# Fitting a minibinder to the helical face of Prp

The binder covers a helical surface of the ribosomal processing cysteine protease Prp from Lachnospiraceae. Leucines, isoleucines, valines and alanines make up much of this surface, with charged and polar residues around them. The binder is 67 residues long and meets the target with its second and third helices. All structures and outcomes here are computed predictions, and none has been measured in an experiment.

Target sequence: MIRVTVTKHHGTYTQLVCDGHAGFAEYGSDIVCAACSMLILNTINGLDAITHTKMDVQSEESGHIEVTFREELNDREMVLLDAMILGLTQVRKEYGNSYLKFYIKEV

Starting binder: GLEELIREVEELAAEVERRGLDPVLVKIGEIAASAARKLAENASPDQREVLEYYMENMKKILEEALQ

Structure prediction before any mutation:
Amino acid sequence: MIRVTVTKHHGTYTQLVCDGHAGFAEYGSDIVCAACSMLILNTINGLDAITHTKMDVQSEESGHIEVTFREELNDREMVLLDAMILGLTQVRKEYGNSYLKFYIKEV
Amino acid sequence: GLEELIREVEELAAEVERRGLDPVLVKIGEIAASAARKLAENASPDQREVLEYYMENMKKILEEALQ
Repeated sequence: MIRVTVTKHHGTYTQLVCDGHAGFAEYGSDIVCAACSMLILNTINGLDAITHTKMDVQSEESGHIEVTFREELNDREMVLLDAMILGLTQVRKEYGNSYLKFYIKEV
Repeated sequence: GLEELIREVEELAAEVERRGLDPVLVKIGEIAASAARKLAENASPDQREVLEYYMENMKKILEEALQ
């Protein structure tokens, strides 16, 4: 099971944490794991290349991804994260909560 | 424009699927296009520009898979 937690403060995202394995399929063909990782990493790449976002990224071979945004996100950055969240929501709807649990926390 | 890029990504994802290629790329293309369509409904011009660049990158990924 993959757990994705997105943290918000005063209406903008401040942190993203992704951890775990979906267990949808054995042996390197886990489409749920692959889809989630690609959505998150493509979004991080966009934030880096397009909006040059001030963020700290930790990515481990275990599949743990942690992103902390150092400054308040602007409207351009927010739309990239909203696209990622809509994508992860669709993965959850299609495969169910047993493979992906997705949380948005307000702090 | 953004709507044309979205349609191109959808078509490329469908072609990847028809060839029996990487199913992750099919899923990602479909999901990205669907998210972009929803966000485009109320996107400002600046947000549309960012979404266009995002969809251009997805298009390149899918095109590379078809080569």

Each round makes one or more replacements in the baseline, meaning the best binder so far, and is judged against it.

## Along both contact helices

Round 1 pairs S34D in helix 2 with Y53L in helix 3. Binder S34 has no lasting contact with the target, while Y53 rests against target I50. Together the replacements are predicted to boost binding greatly, and both enter the baseline. L53 keeps the contact with I50, and D34 grazes target Q90. Leucine may fit the aliphatic I50 more neatly than tyrosine does, but either replacement could be responsible.

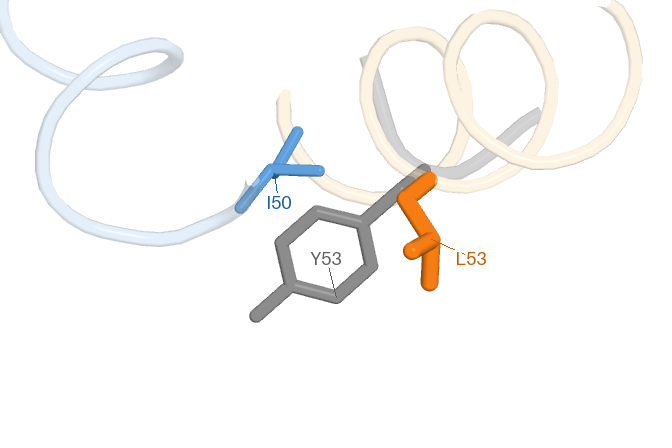
Y53L beside target I50, with the old side chain in gray, the new one in orange and the target in blue. Each close-up shows one of several predicted models, with close polar atoms joined by dashes; the text follows the consensus of the predictions, so the two can differ.

Round 2 tries I28M and L51K. Binder I28 sits against target A35, M38 and L39, and binder L51 against target V79. The result is a large predicted loss, and the variant has no reliable placement on the target. Flexible methionine may fit poorly, lysine may bring an unwelcome charge to a nonpolar contact, or both.

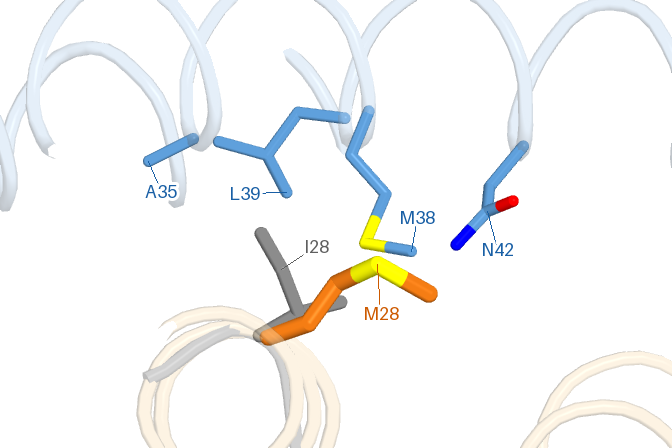
I28M overlaid on the earlier design's pose, with target A35, M38, L39 and N42.

In round 3, L25V shortens a side chain that leans on target M38. Predicted binding is essentially unchanged, and the baseline keeps leucine. Valine only just reaches M38, which suggests that this contact contributes little.

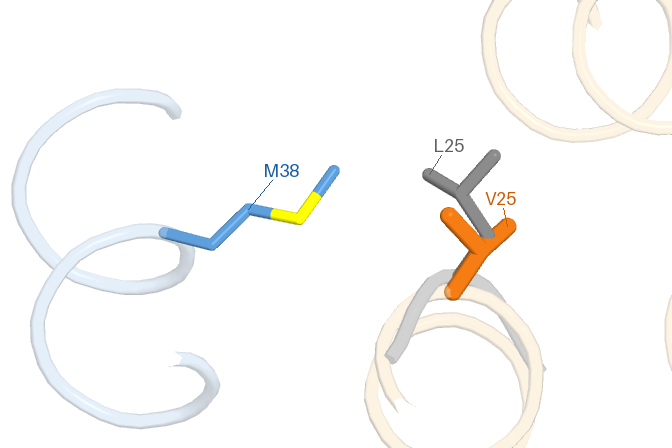
L25V next to target M38.

## Around the target helix from D75 to Y95

Round 4 makes V50W, where the binder's valine nestles among target I50, R76, V79 and L80. This is expected to reduce affinity sharply. No dependable complex emerges, probably because the indole ring is too large for such an enclosed site.

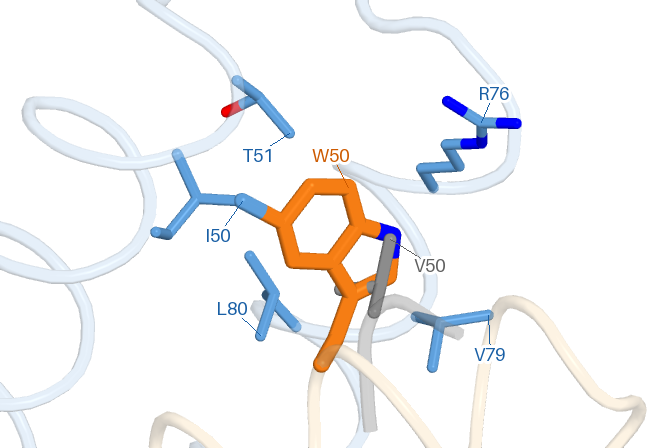
V50W among target I50, T51, R76, V79 and L80.

Round 5 introduces L39E at a binder leucine that touches target V79, D82, A83 and L86. A large predicted loss follows, with no well-defined binding position. The likely difficulty is that a carboxylate would lie on a mostly nonpolar patch, close to the negative charge of D82.

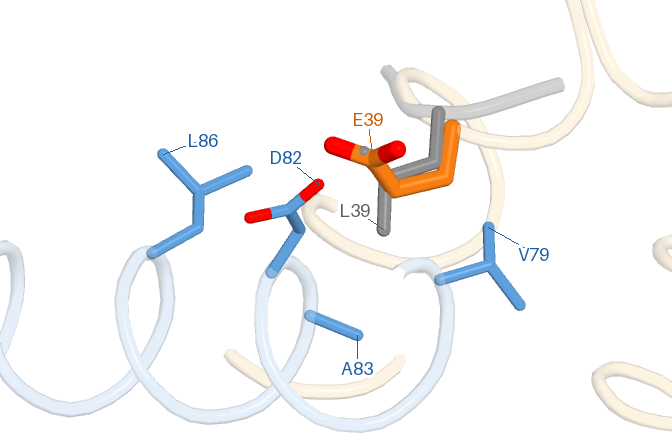
L39E with target V79, D82, A83 and L86.

Round 6 combines Q47E and I61M. Binder Q47 hydrogen bonds to the backbone of target D75 and lies against D75 and V79, while binder I61 skims target N42. The pair is predicted to diminish binding. M61 still skims N42, but E47 retains only V79. Binder L25, D46 and V50 also lose their respective contacts with target M38, R76 and I50. Glutamate lacks glutamine's hydrogen bond donor, a plausible cause, although its effect cannot be separated from that of I61M.

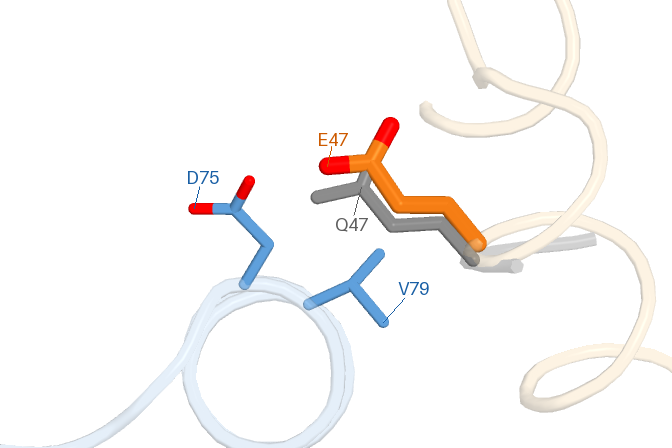
Q47E alongside target D75 and V79.

In round 7, I31E replaces a binder isoleucine that contacts target L39 and G87. The change is expected to reduce affinity. E31 lies against target G87 and Q90 but leaves L39, and its charge comes close to target E94. Lost nonpolar packing and repulsion probably outweigh a new contact between binder P23 and target I31.

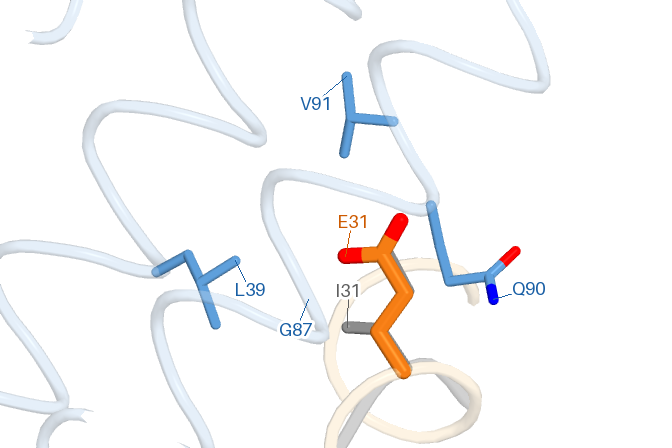
I31E near target L39, G87, Q90 and V91.

Round 8 returns with L39Q to the leucine that faces target V79, D82, A83 and L86. It is predicted to diminish binding severely, and the binder's position becomes uncertain. Since neutral glutamine fares like glutamate, polarity seems a better explanation than charge alone.

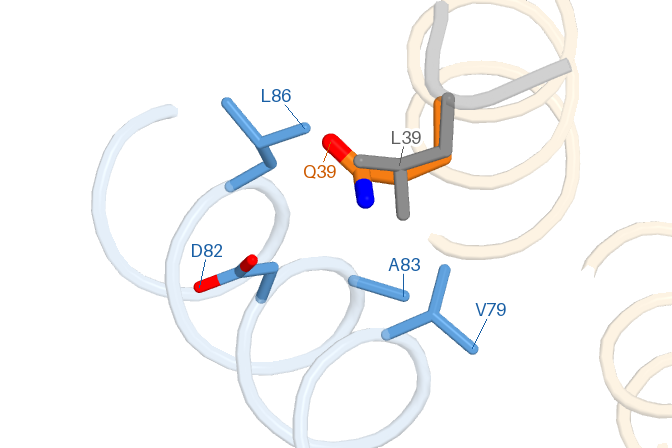
L39Q facing target V79, D82, A83 and L86.

## Helix 2 and the middle of helix 3

Round 9 replaces two lysines through K27P and K38G. Binder K27 forms a salt bridge with target E94, and K38 lightly brushes target L86. The predicted loss is large, and no convincing bound arrangement remains. Proline interrupts helical hydrogen bonding and glycine loosens the backbone, so damage to helix 2 may matter more than the missing contacts.

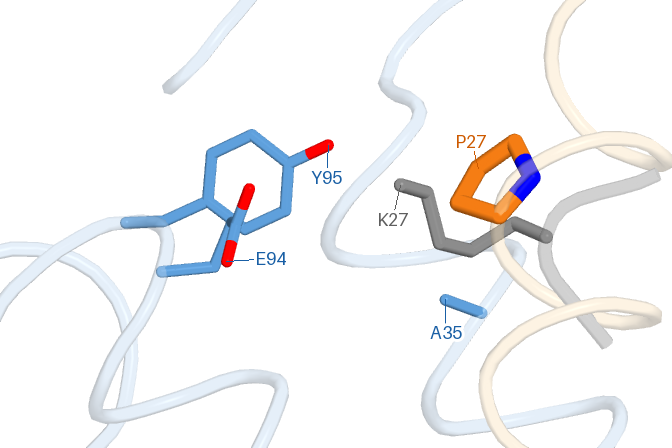
K27P with target A35, E94 and Y95.

Round 10 joins I31D to L39N. The original isoleucine touches target L39 and G87, and the leucine touches target V79, D82, A83 and L86. The combination is expected to reduce affinity greatly. The variant cannot be placed with confidence, plausibly because both nonpolar contacts now receive short polar groups. This agrees with the earlier single replacements, though the share of each is unknown.

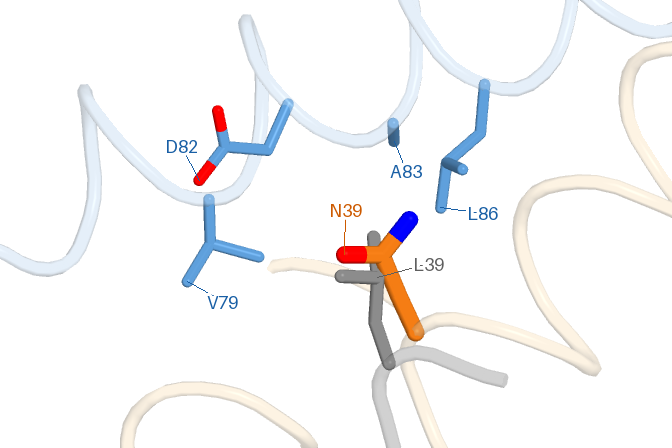
L39N beside target V79, D82, A83 and L86.

In round 11, V50M lengthens the side chain surrounded by target I50, R76, V79 and L80. The outcome is a predicted loss. Methionine keeps all these neighbors and adds target T51, so touching more of the target is not necessarily an advantage. Taken with the tryptophan result, this suggests a site suited to a compact residue.

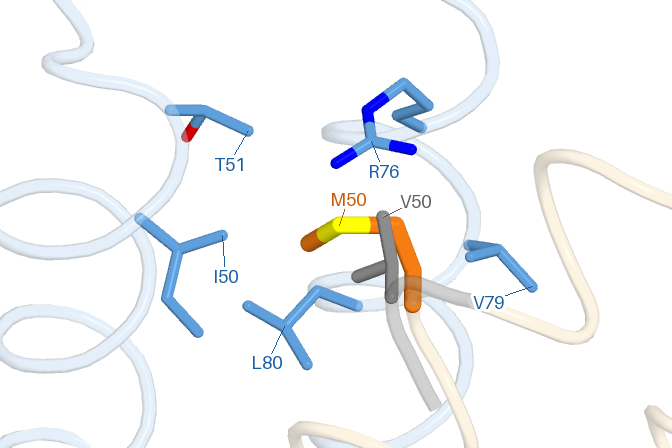
V50M amid target I50, T51, R76, V79 and L80.

Round 12 tests Y54I at a tyrosine resting on target L80. It is predicted to diminish binding substantially. Isoleucine still meets L80, but binder L25 loses its contact with target M38, as does D46 with target R76 and V50 with target I50. Such scattered changes suggest that the aromatic ring helps seat the whole binder.

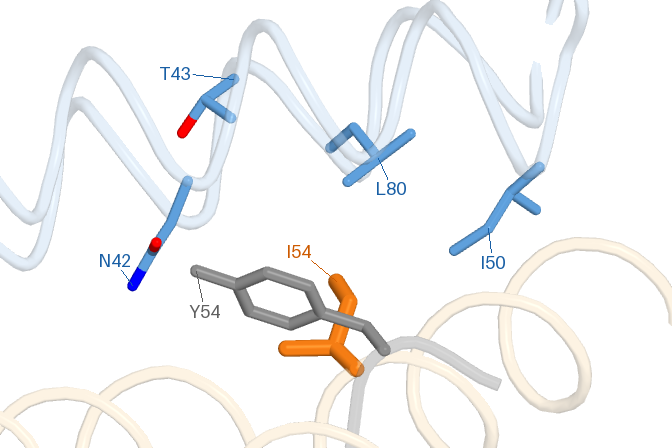
Y54I with target N42, T43, I50 and L80.

Round 13, I31G, removes the side chain that reaches target L39 and G87. A large predicted loss results, with no settled binding mode. Glycine presumably leaves a gap and makes the helix less stable. Even glutamate, which retains some bulk, costs less here.

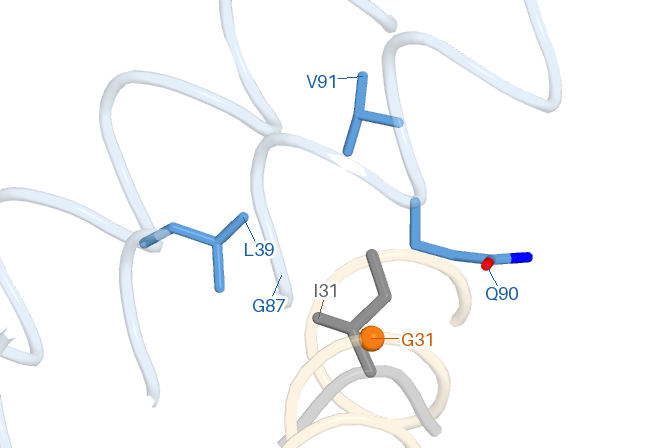
I31G opposite target L39, G87, Q90 and V91.

Round 14 applies L51V to the binder leucine lying against target V79. This is expected to reduce affinity steeply, and the complex is no longer clearly defined. Nonpolar character alone appears insufficient: valine has a shorter reach than leucine, and its branching next to the backbone is less comfortable in a helix.

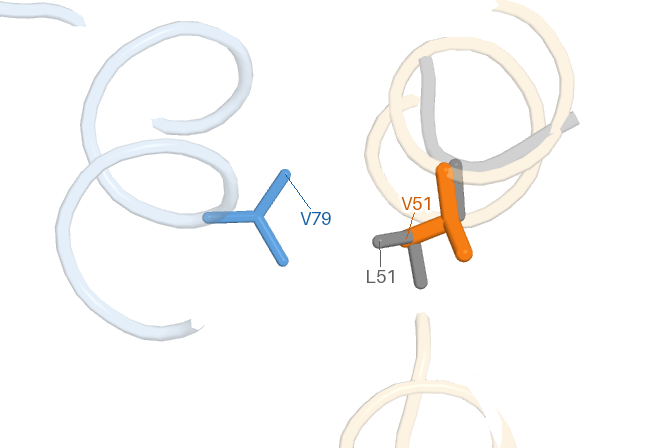
L51V overlaid on the earlier design's pose, beside target V79.

## Facing target I50 and the stretch from D75 to Q90

Round 15 brings together A35G, V50T and K60E. Binder A35 touches target A83 and L86, V50 touches target I50, R76, V79 and L80, and K60 has no persistent partner on the target. The set is predicted to boost binding, and all three replacements join the baseline.

T50 hydrogen bonds to target R76 and packs against R76, V79 and L80, though no longer against I50. G35 only grazes target L86, E60 still makes no regular contact, and binder E49 loses a salt bridge to R76. Threonine offers a hydroxyl in a shape much like valine's, which could explain the predicted gain, but no variant isolates it.

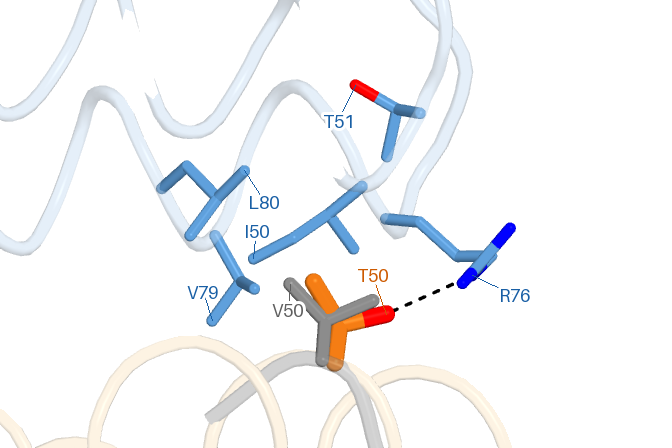
V50T among target I50, T51, R76, V79 and L80.

In round 16, L53V shortens the binder leucine that meets target I50. The predicted loss is large. Valine still touches I50, and binder I31 gains a contact with target Q90, so the contacts do not explain the result. Valine's weaker preference for helices is one possibility.

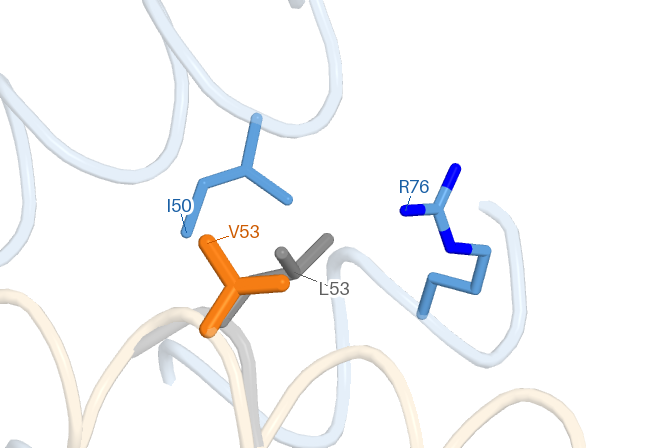
L53V near target I50 and R76.

Round 17 makes L39A at the leucine spanning target V79, D82, A83 and L86. It is expected to enhance affinity and is carried into the baseline. Alanine touches only A83. Farther along helix 2, P23 now meets target I31, and V24 meets target I31 and A35. Meanwhile, binder K27 loses its salt bridge to target E94, and binder I28 leaves target L39. A small nonpolar residue may let the helix settle differently, without the cost of burying a polar group as glutamate, glutamine or asparagine would.

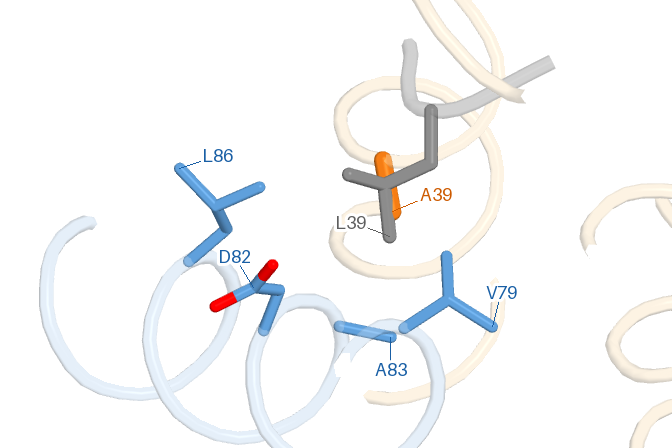
L39A facing target V79, D82, A83 and L86.

Round 18 combines Q47V with T50S. Binder Q47 contacts target D75 and V79 and hydrogen bonds to the D75 backbone. Binder T50 hydrogen bonds to target R76 and also touches V79 and L80. The pair is predicted to diminish binding greatly, leaving no trustworthy placement. Valine cannot supply the side-chain hydrogen bond, while serine keeps a hydroxyl but lacks threonine's methyl group. Either change could account for the result.

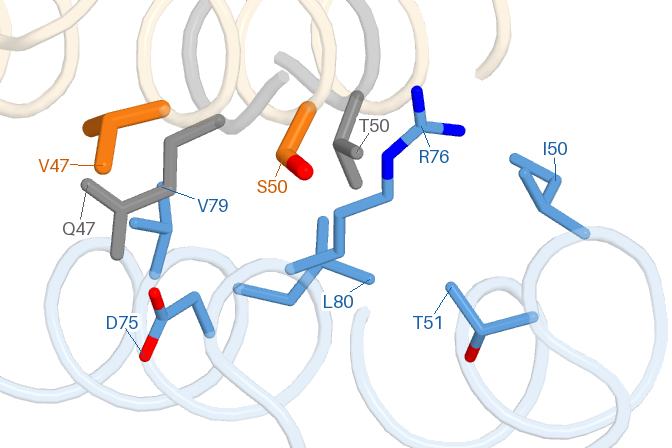
T50S and Q47V with target I50, T51, D75, R76, V79 and L80.

Round 19 tries D34Y, where the aspartate makes only glancing contact with target L86, G87 and Q90. Expected affinity stays about level, so the baseline retains D34. Tyrosine lies against Q90 and hydrogen bonds to it, while binder K38 loses its own bond to Q90. One interaction may simply substitute for the other.

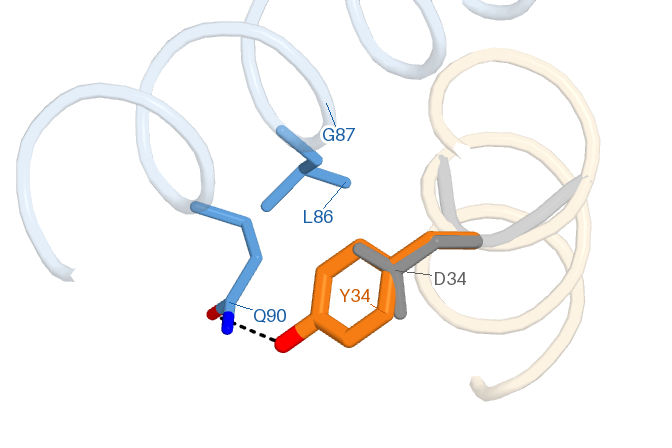
D34Y beside target L86, G87 and Q90.

## The interface as a whole

The best design is the baseline reached in round 17. It carries S34D, A35G, L39A, V50T, Y53L and K60E, has a confidently modelled interface, and represents a large predicted gain over the start.

Final binder: GLEELIREVEELAAEVERRGLDPVLVKIGEIAADGARKAAENASPDQRETLELYMENMKEILEEALQ

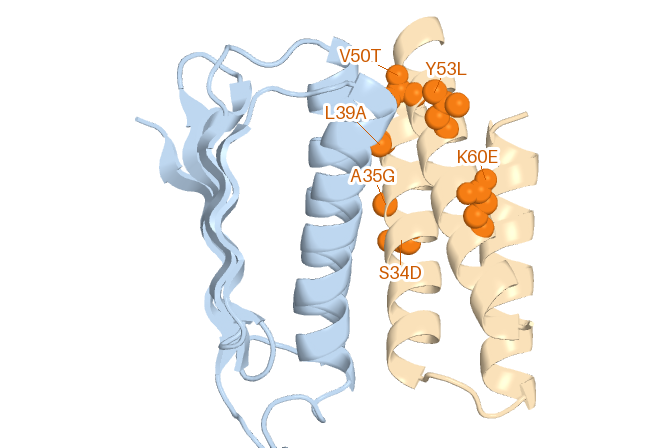
The final complex, with the target in pale blue, the binder in pale orange and the side chains that differ from the start as orange spheres.

On binder helix 2, the predictions favor a nonpolar face. P23, V24 and I28 cover target I31, A34, A35 and M38. Position 31 does best with a substantial hydrophobic side chain, its isoleucine meeting target L39, G87 and V91, whereas position 39 does best with a small alanine against target A83. Binder K27 and K38 add hydrogen bonds to target Y95 and Q90, respectively. Positions 25 and 34 appear more tolerant.

On helix 3, the predictions favor leucines at 51 and 53, against target V79 and I50, and tyrosine at 54, against target L80. Position 50 suits a compact, branched residue, with threonine able to hydrogen bond to target R76. Glutamine at 47 appears worth keeping for its bond to the target D75 backbone, although it is never replaced alone.

The predictions argue against polar side chains at binder positions 31 and 39, glycine at 31, long or bulky residues at 50, valine at 51 or 53, and isoleucine at 54. Proline within helix 2 is also suspect, though the evidence comes from a paired replacement.